A threonine sat in the middle of this site, in a loop just ahead of a run of aromatic residues, with helices on either side offering leucines and charged side chains. The target was a DUF972 family protein from Streptococcus, and the starting design was an 89-residue helical minibinder. All structures and effects on binding were computed, not measured.

Target sequence: MEKKDILVTLDNFSNHLIRTLNELESMKVAVRESIEENTLLRLENEKLRERLSQVETGEPEKPFKQREGLHRIYLDGFHVCTYFYGQQREGECAFCDELLFRG

Starting binder: SPPPSREELKRFLVDFAREASKMKSLEELKELHEEWMRRMVRELPGIFQFSDERLLRLLFAMNRAGENAFAGNFDPEEIEREIDEIMDA

Folding the sequences together gives this model.
Amino acid sequence: MEKKDILVTLDNFSNHLIRTLNELESMKVAVRESIEENTLLRLENEKLRERLSQVETGEPEKPFKQREGLHRIYLDGFHVCTYFYGQQREGECAFCDELLFRG
Amino acid sequence: SPPPSREELKRFLVDFAREASKMKSLEELKELHEEWMRRMVRELPGIFQFSDERLLRLLFAMNRAGENAFAGNFDPEEIEREIDEIMDA
């Protein structure tokens, strides 16, 4: 095997690593966007469920409790804080609590 | 408290991202998020006038700003554009 063939093989491998790193970065972006969309869909789902309940009972729209949609996401077991938003909680989160119970 | 202006939000998030770019570990970044979350509630209490959706989108923007800056991509213009999109929605 000529030394030139070894260098070509190493160059090809290096190019594969570069492409793999770029794909990994694209996957990280896609995962983040999916988490954000999932969180927004959970919020919309809670709003629609409330509207559906009002239609089914014929009741007027109830006074809106502050942060009701976010509180429901939290009660369903997900973070609403900036670091872990949309991820599943392993217990109570003091920073989610600060957001949910301020104002 | 009146809702914060876009300029107040931009300044806050850009300053947060600038500090995030100085962090040397994921643990430091997590602690920075916790500190600046408390700071946001204290210094910008008008965010509680936002709808749940707008507030959630602001939290997303803060998370992205921190992650990108920590990874070496501190981009104030992108942060400012995201704030404009949130406030225009």

Binder helices 2 and 4 both met that threonine, target T82. Below, target residues are labelled as such, and all others are the binder's. Each round edited the incumbent, meaning the best design up to then.

## Round 1: M37S

On this prediction, M37S would make binding stronger. The helix 2 methionine had rested against target C81, T82 and L99, whereas serine hydrogen-bonded to target T82, and R38 lost contact with target F95. A small polar group may have suited the threonine better. The edit was carried forward.

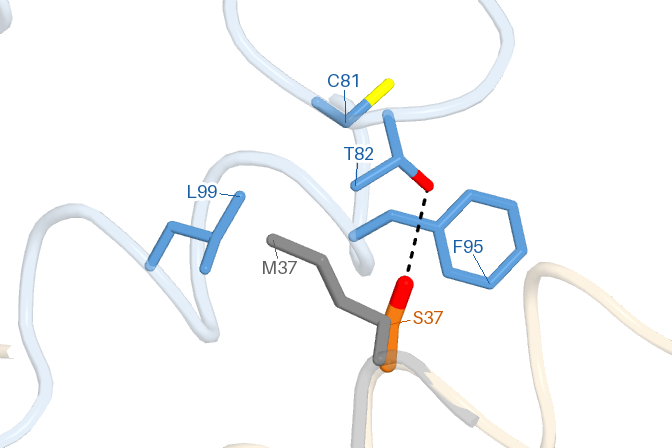
M37S beside target C81, T82, F95 and L99, with the old side chain gray, the new one orange and the target's residues blue. These views use one predicted model apiece and draw its polar contacts as dashes; the description keeps to bonds found in a majority of the models.

## Round 2: I83V

The next edit was I83V, and predicted binding was essentially unchanged. Neither side chain at this helix 5 position kept any contact with the target, although F48 came away from target R102. The incumbent stayed.

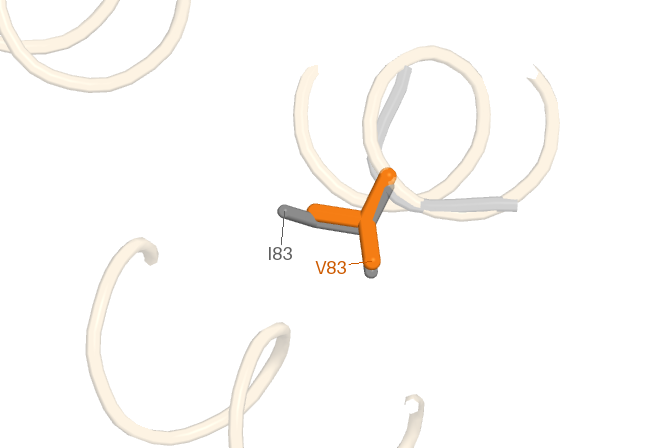
I83V, with no target residue near enough to draw.

## Round 3: S37L, E53F, L55M

S37L, E53F and L55M sent predicted binding far below the incumbent's. S37 had hydrogen-bonded to target T82, E53 had grazed target L40, L43 and K47, and L55 had leaned on target R67. The variant could not be placed reliably. Losing the hydroxyl or adding bulk could have been responsible, but the effects were inseparable.

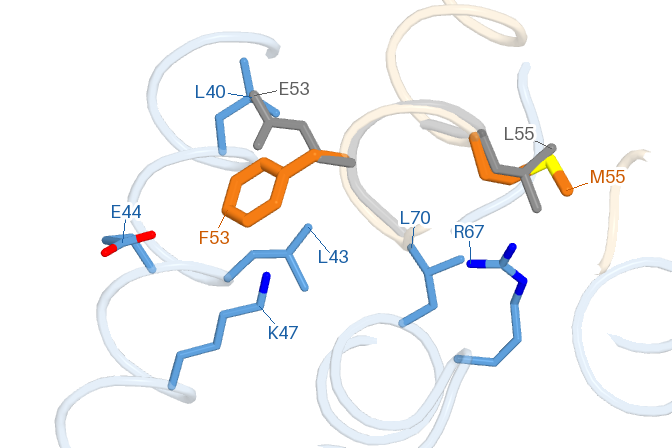
E53F and L55M near target L40, L43, K47 and R67.

## Round 4: K30R, E34M, F60N

Applied together, K30R, E34M and F60N were predicted to be highly detrimental to binding. K30 had lain against target Y83 and F84, E34 against target F95, and F60 among target E36, T39, L40 and Y85. No dependable complex emerged. Trading a well-surrounded ring for a small amide was a plausible cause, though it was not isolated.

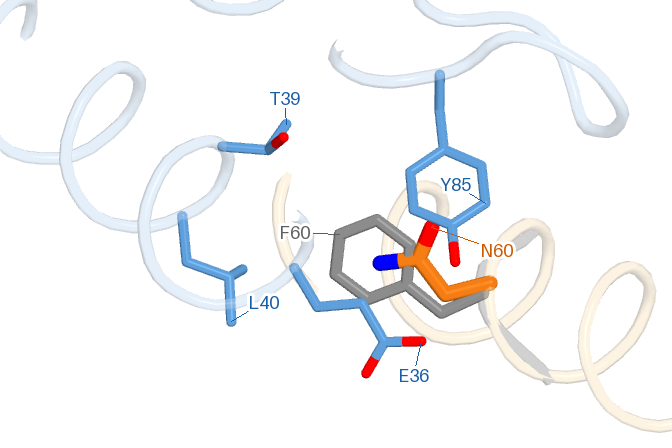
F60N overlaid on the earlier design's pose, with target E36, T39, L40 and Y85.

## Round 5: L29Y, L56F, E67K

The L29Y, L56F, E67K variant looked like a much worse binder in the prediction. L29 had only brushed target Y83, while L56 contacted target T39 and L70, and E67 formed a salt bridge with target R32. With the new binding geometry unresolved, crowding at 56 and repulsion between lysine and arginine remained guesses.

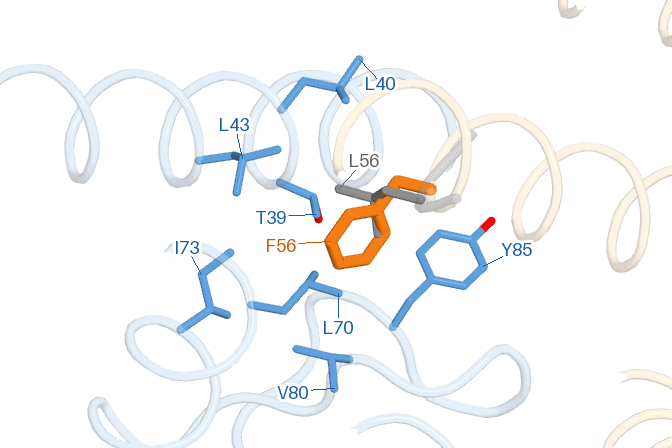
L56F among target T39, L40, L43, L70 and V80.

## Round 6: H33D, Q49A, L59M

Judged against the incumbent, the H33D, Q49A, L59M variant's modelled hold was looser. Aspartate at 33 still touched target Y83 but lost histidine's packing and hydrogen bond with target T82, and the S37 hydrogen bond went too. Position 49 stayed marginal, M59 kept leucine's partners, and L56 gained target L43. That pointed toward H33D without proving it.

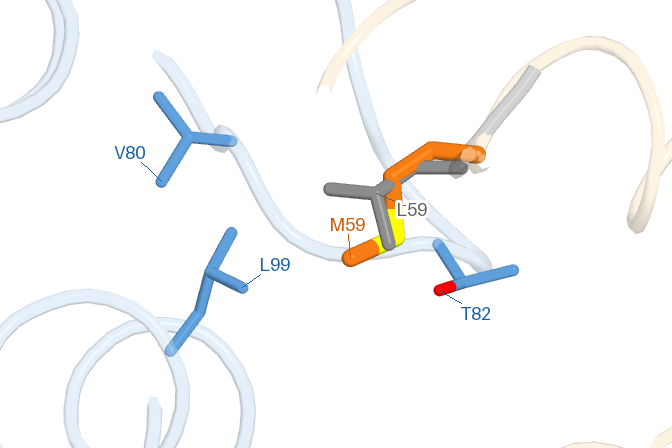
L59M beside target V80, T82 and L99.

## Round 7: L29I, D52E, E67P

By this prediction, L29I, D52E and E67P would make binding far weaker. D52, early in helix 4, had hydrogen-bonded to the backbone of target R67, G69 and L70 and paired with that arginine's charge. The variant found no convincing placement. Glutamate may have been too long for those bonds, while proline removed the charge facing target R32 and could have distorted the helix. L29 had been peripheral.

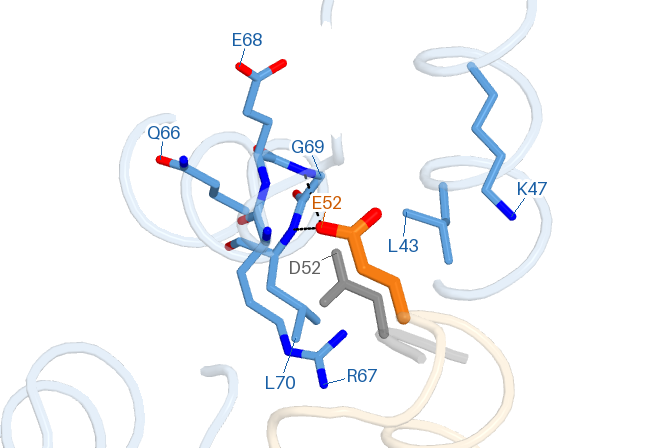
D52E with target L43, R67, G69 and L70.

## Round 8: F60Y

A single edit, F60Y, brought a steep decline in computed binding. Phenylalanine had fitted between target E36, T39, L40 and Y85, and with tyrosine there was no trustworthy pose. The two differ by just a hydroxyl, which suggested that this pocket had little room or poor compensation for a polar group.

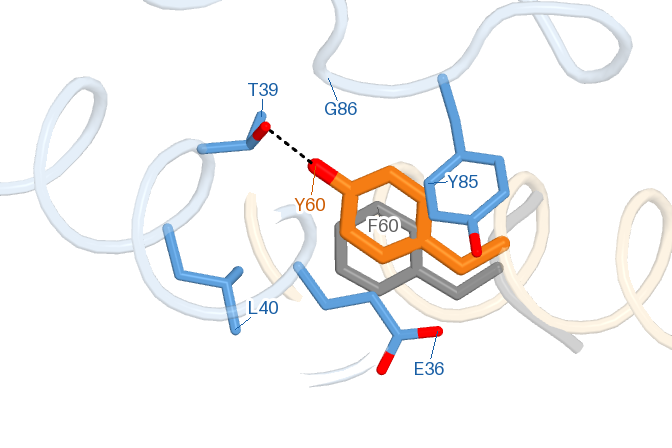
F60Y amid target E36, T39, L40, Y85 and G86.

## Round 9: D52P, F60L, N63Q

With D52P, F60L and N63Q, predicted binding was sharply down against the incumbent. These helix 4 edits removed the carboxylate that held the target backbone, replaced the ring at 60, and lengthened an amide that had hydrogen-bonded to target Y85 and the backbone of target T82. The complex was too uncertain to apportion blame.

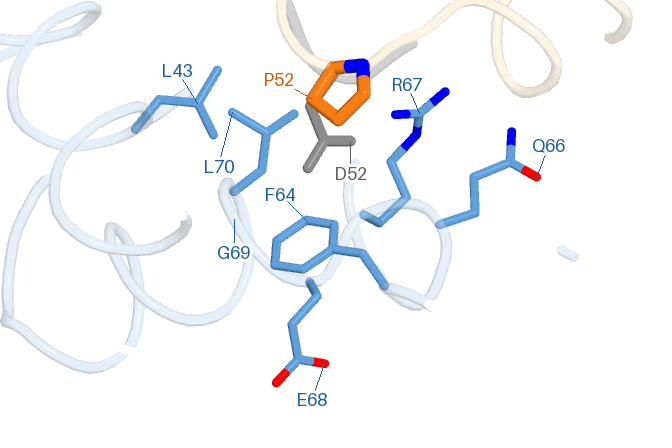
D52P laid onto the earlier design's pose, near target L43, R67, G69 and L70.

## Round 10: S51E, N63G, I83V

In combination, S51E, N63G and I83V were predicted to benefit binding. Glycine gave up asparagine's hydrogen bonds and only skimmed target R32 and T82. Loop residue 51 lost its faint touch on target R67, and V83 stayed off the interface.

Elsewhere L56 gained target V80, but E53 approached the like-charged target E44, and contacts lapsed between K30 and target F84, S37 and target T82, and F60 and target L40. These changes did not explain the gain. I83V had been neutral alone, making the other edits likelier contributors. All three entered the incumbent.

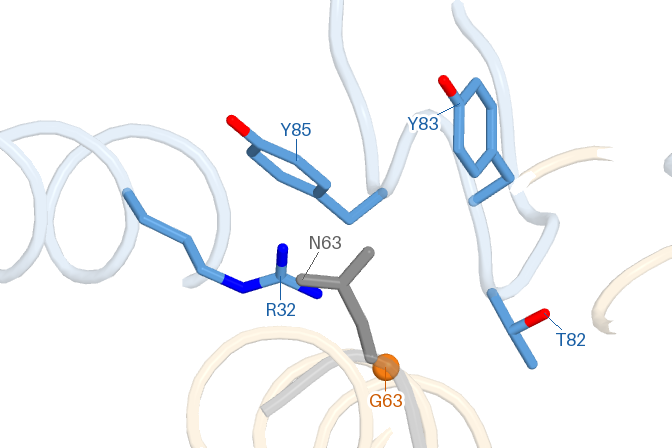
N63G beside target R32, T82, Y83 and Y85.

## Round 11: D52P

The D52P variant looked like a far poorer binder than the new incumbent when modelled. Aspartate had nestled against target L43, R67 and L70 and bonded to the backbone of target R67 and G69. Proline yielded no reliable complex. Its side chain cannot accept hydrogen bonds, so this isolated edit supported reading D52 as an anchor.

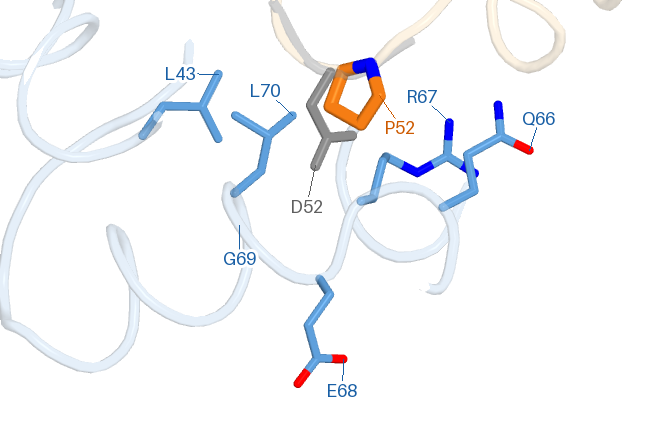
D52P superimposed on the earlier design's pose, with target L43 and Q66 through L70.

## Round 12: G63E

Compared with the incumbent, G63E gave a much looser predicted hold. Glycine had sat just within reach of target R32 and T82, and the glutamate variant had no well-defined position on the target. Asparagine had fitted here earlier, so the trouble was probably glutamate's extra length or charge beside the target loop.

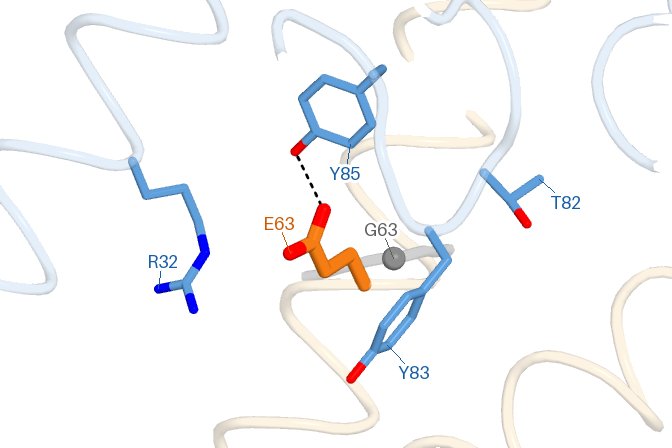
G63E near target R32, T82, Y83 and Y85.

## Round 13: R38L

As computed, R38L would weaken binding. The helix 2 arginine had hardly reached target E98, while leucine packed against it. L56 lost target V80, and E53 moved away from target E44. A positive charge presumably suited the acidic neighbor better than a closer, greasy contact did.

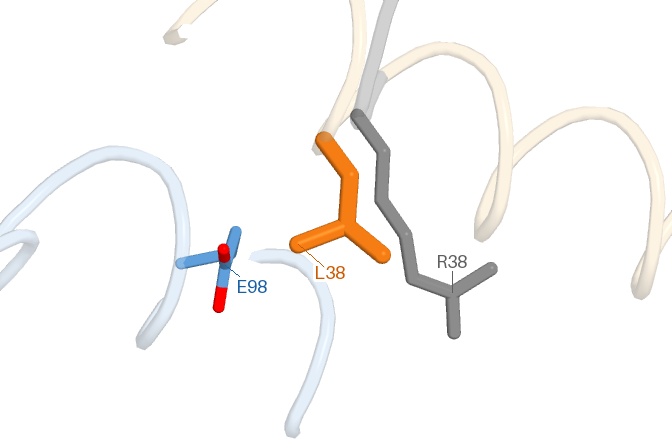
R38L opposite target E98.

## Round 14: L26D

The edit L26D produced a large improvement in predicted binding. Leucine, on helix 2, had scarcely met target Y83, but aspartate hydrogen-bonded to it. A carboxylate is a good acceptor for a tyrosine hydroxyl and probably suited this edge of the interface. The gain came despite L56 losing target L70 and V80, and E67 losing its salt bridge to target R32. This became the incumbent.

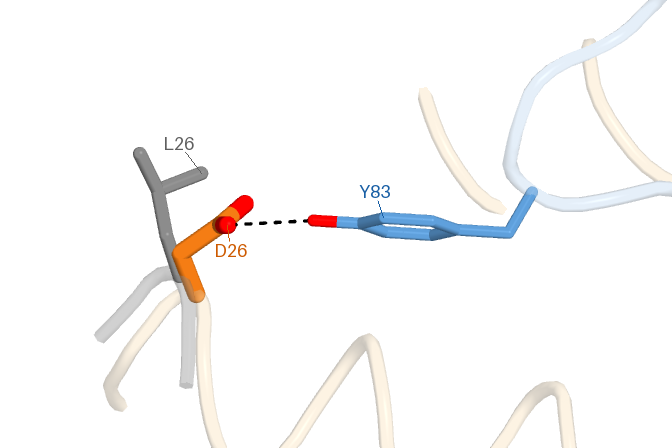
L26D next to target Y83.

## Round 15: V41L

V41L took modelled binding a long way down from the incumbent. Valine, on helix 2, had touched target E98 and R102. Leucine kept only the arginine, while L56 regained target L70. The compact, beta-branched shape may have fitted better, though such modest contact changes hardly accounted for the size of the drop.

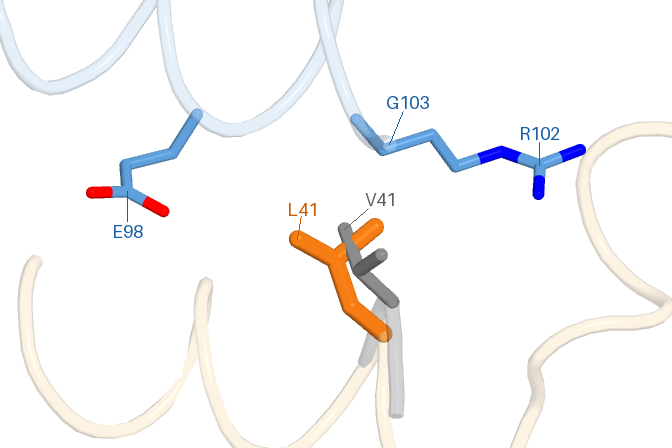
V41L with target E98, R102 and G103.

## Round 16: S37A, D52P, R64P

On this binder, S37A, D52P and R64P were predicted to be severely harmful to binding. S37 was by then a marginal contact, but D52 still held the target backbone, and R64 lay against target R32 and formed a salt bridge with target E36. No credible pose remained. D52P had been damaging alone and may have sufficed, leaving the cost of the other edits unknown.

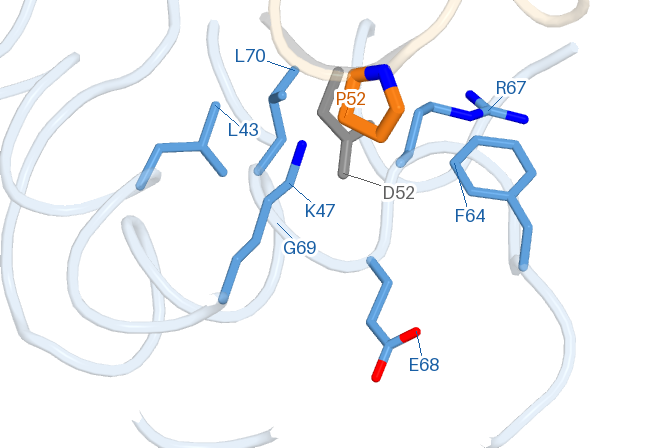
D52P placed on the earlier design's pose, beside target L43, K47, R67, G69 and L70.

## Round 17: L59Y

In the prediction, L59Y looked like a much worse binder than the incumbent. Tyrosine kept leucine's contacts with target T82 and L99, and target R67 even gained backbone hydrogen bonds from F48 and F50 and a salt bridge with D52. The contacts left the decline unexplained, although a large polar ring may have strained this central part of helix 4.

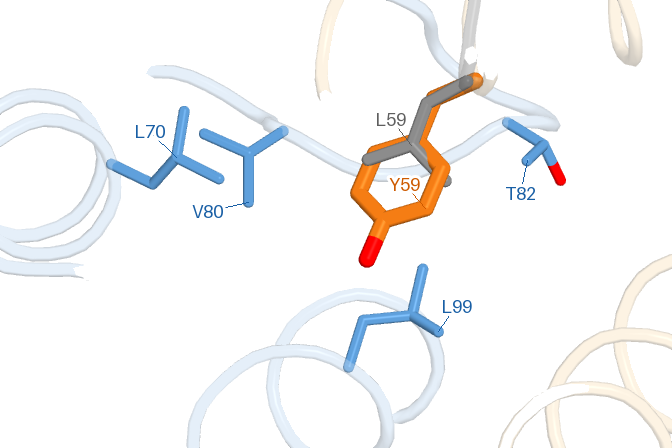
L59Y among target L70, V80, T82 and L99.

## Round 18: L59I, G63K, R64Q

Set against the incumbent, the expected hold of the L59I, G63K, R64Q variant was far looser. Isoleucine altered the branching beside target T82 and L99, lysine put a long cation where glycine had neared target R32, and glutamine removed the charge paired with target E36. The pose was unresolved. Crowding at 63 would have echoed G63E, but any of the three could have contributed.

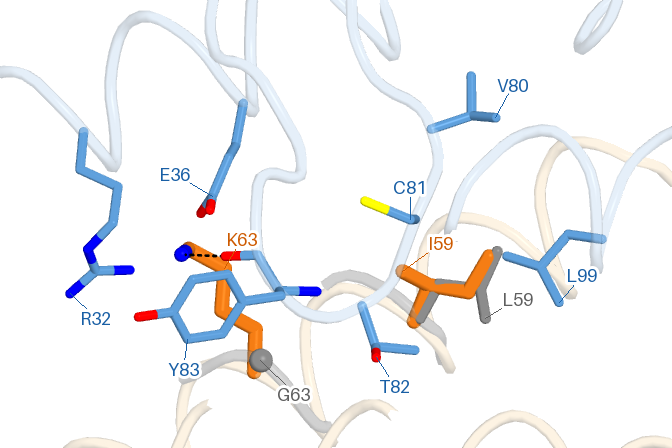
L59I and G63K with target R32, E36, T82, Y83 and L99.

## Round 19: D26E, S37E, P76E

On this prediction, D26E, S37E and P76E would leave binding about the same. E26 kept the hydrogen bond to target Y83 and added packing against it. E37, unlike the loosely engaged serine, bonded to the side chain and backbone of target T82 and packed against target L99. Position 76, on helix 5, stayed out of contact. The extra contacts brought no net gain, so the incumbent stood.

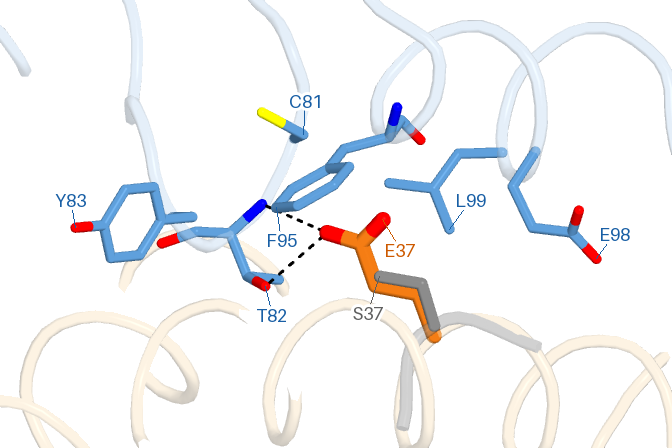
S37E beside target C81, T82, F95, E98 and L99.

## The best design and what the predictions favored

The best design came from round 14 and carried L26D, M37S, S51E, N63G and I83V. It was predicted to bind far better than the start, with a confidently modelled interface.

Final binder: SPPPSREELKRFLVDFAREASKMKSDEELKELHEEWSRRMVRELPGIFQFEDERLLRLLFAMGRAGENAFAGNFDPEEIEREVDEIMDA

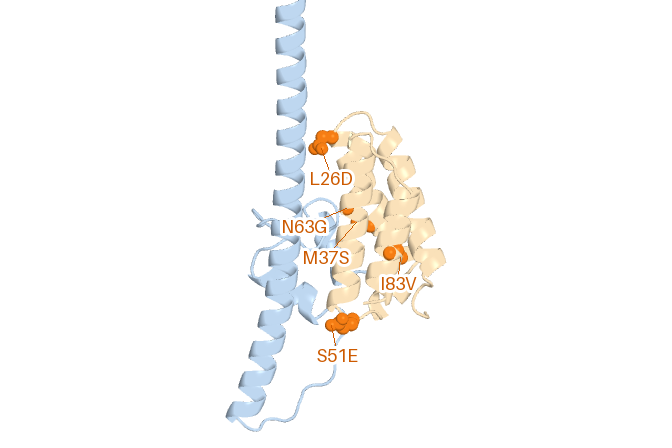
The final complex, with the target pale blue, the binder pale orange and side chains that differ from the start as orange spheres.

On helix 4, the predictions favored aspartate at 52 against the backbone of target R67 and G69, leucine at 59 against target T82 and L99, and phenylalanine at 60 between the target helix and target Y85. Position 63 did best as glycine, though that arrived alongside E51, which formed a salt bridge with target K47 in the final model that was not evident in round 10. R64 paired with target E36 but was never edited alone.

On helix 2, they favored an acid at 26 for target Y83, histidine at 33 for target T82 (on evidence from a combined edit), arginine at 38 near target E98, and compact valine at 41. At 37, serine beat methionine, and glutamate was tolerated alongside other edits, so polarity seemed to matter more than size.

They argued against proline at 52, tyrosine at 59 or 60, leucine at 38 or 41, and long charged residues at 63. Overall, they favored keeping the snug hydrophobic contacts at their existing size and offering polar partners to the hydroxyls of target T82 and Y83.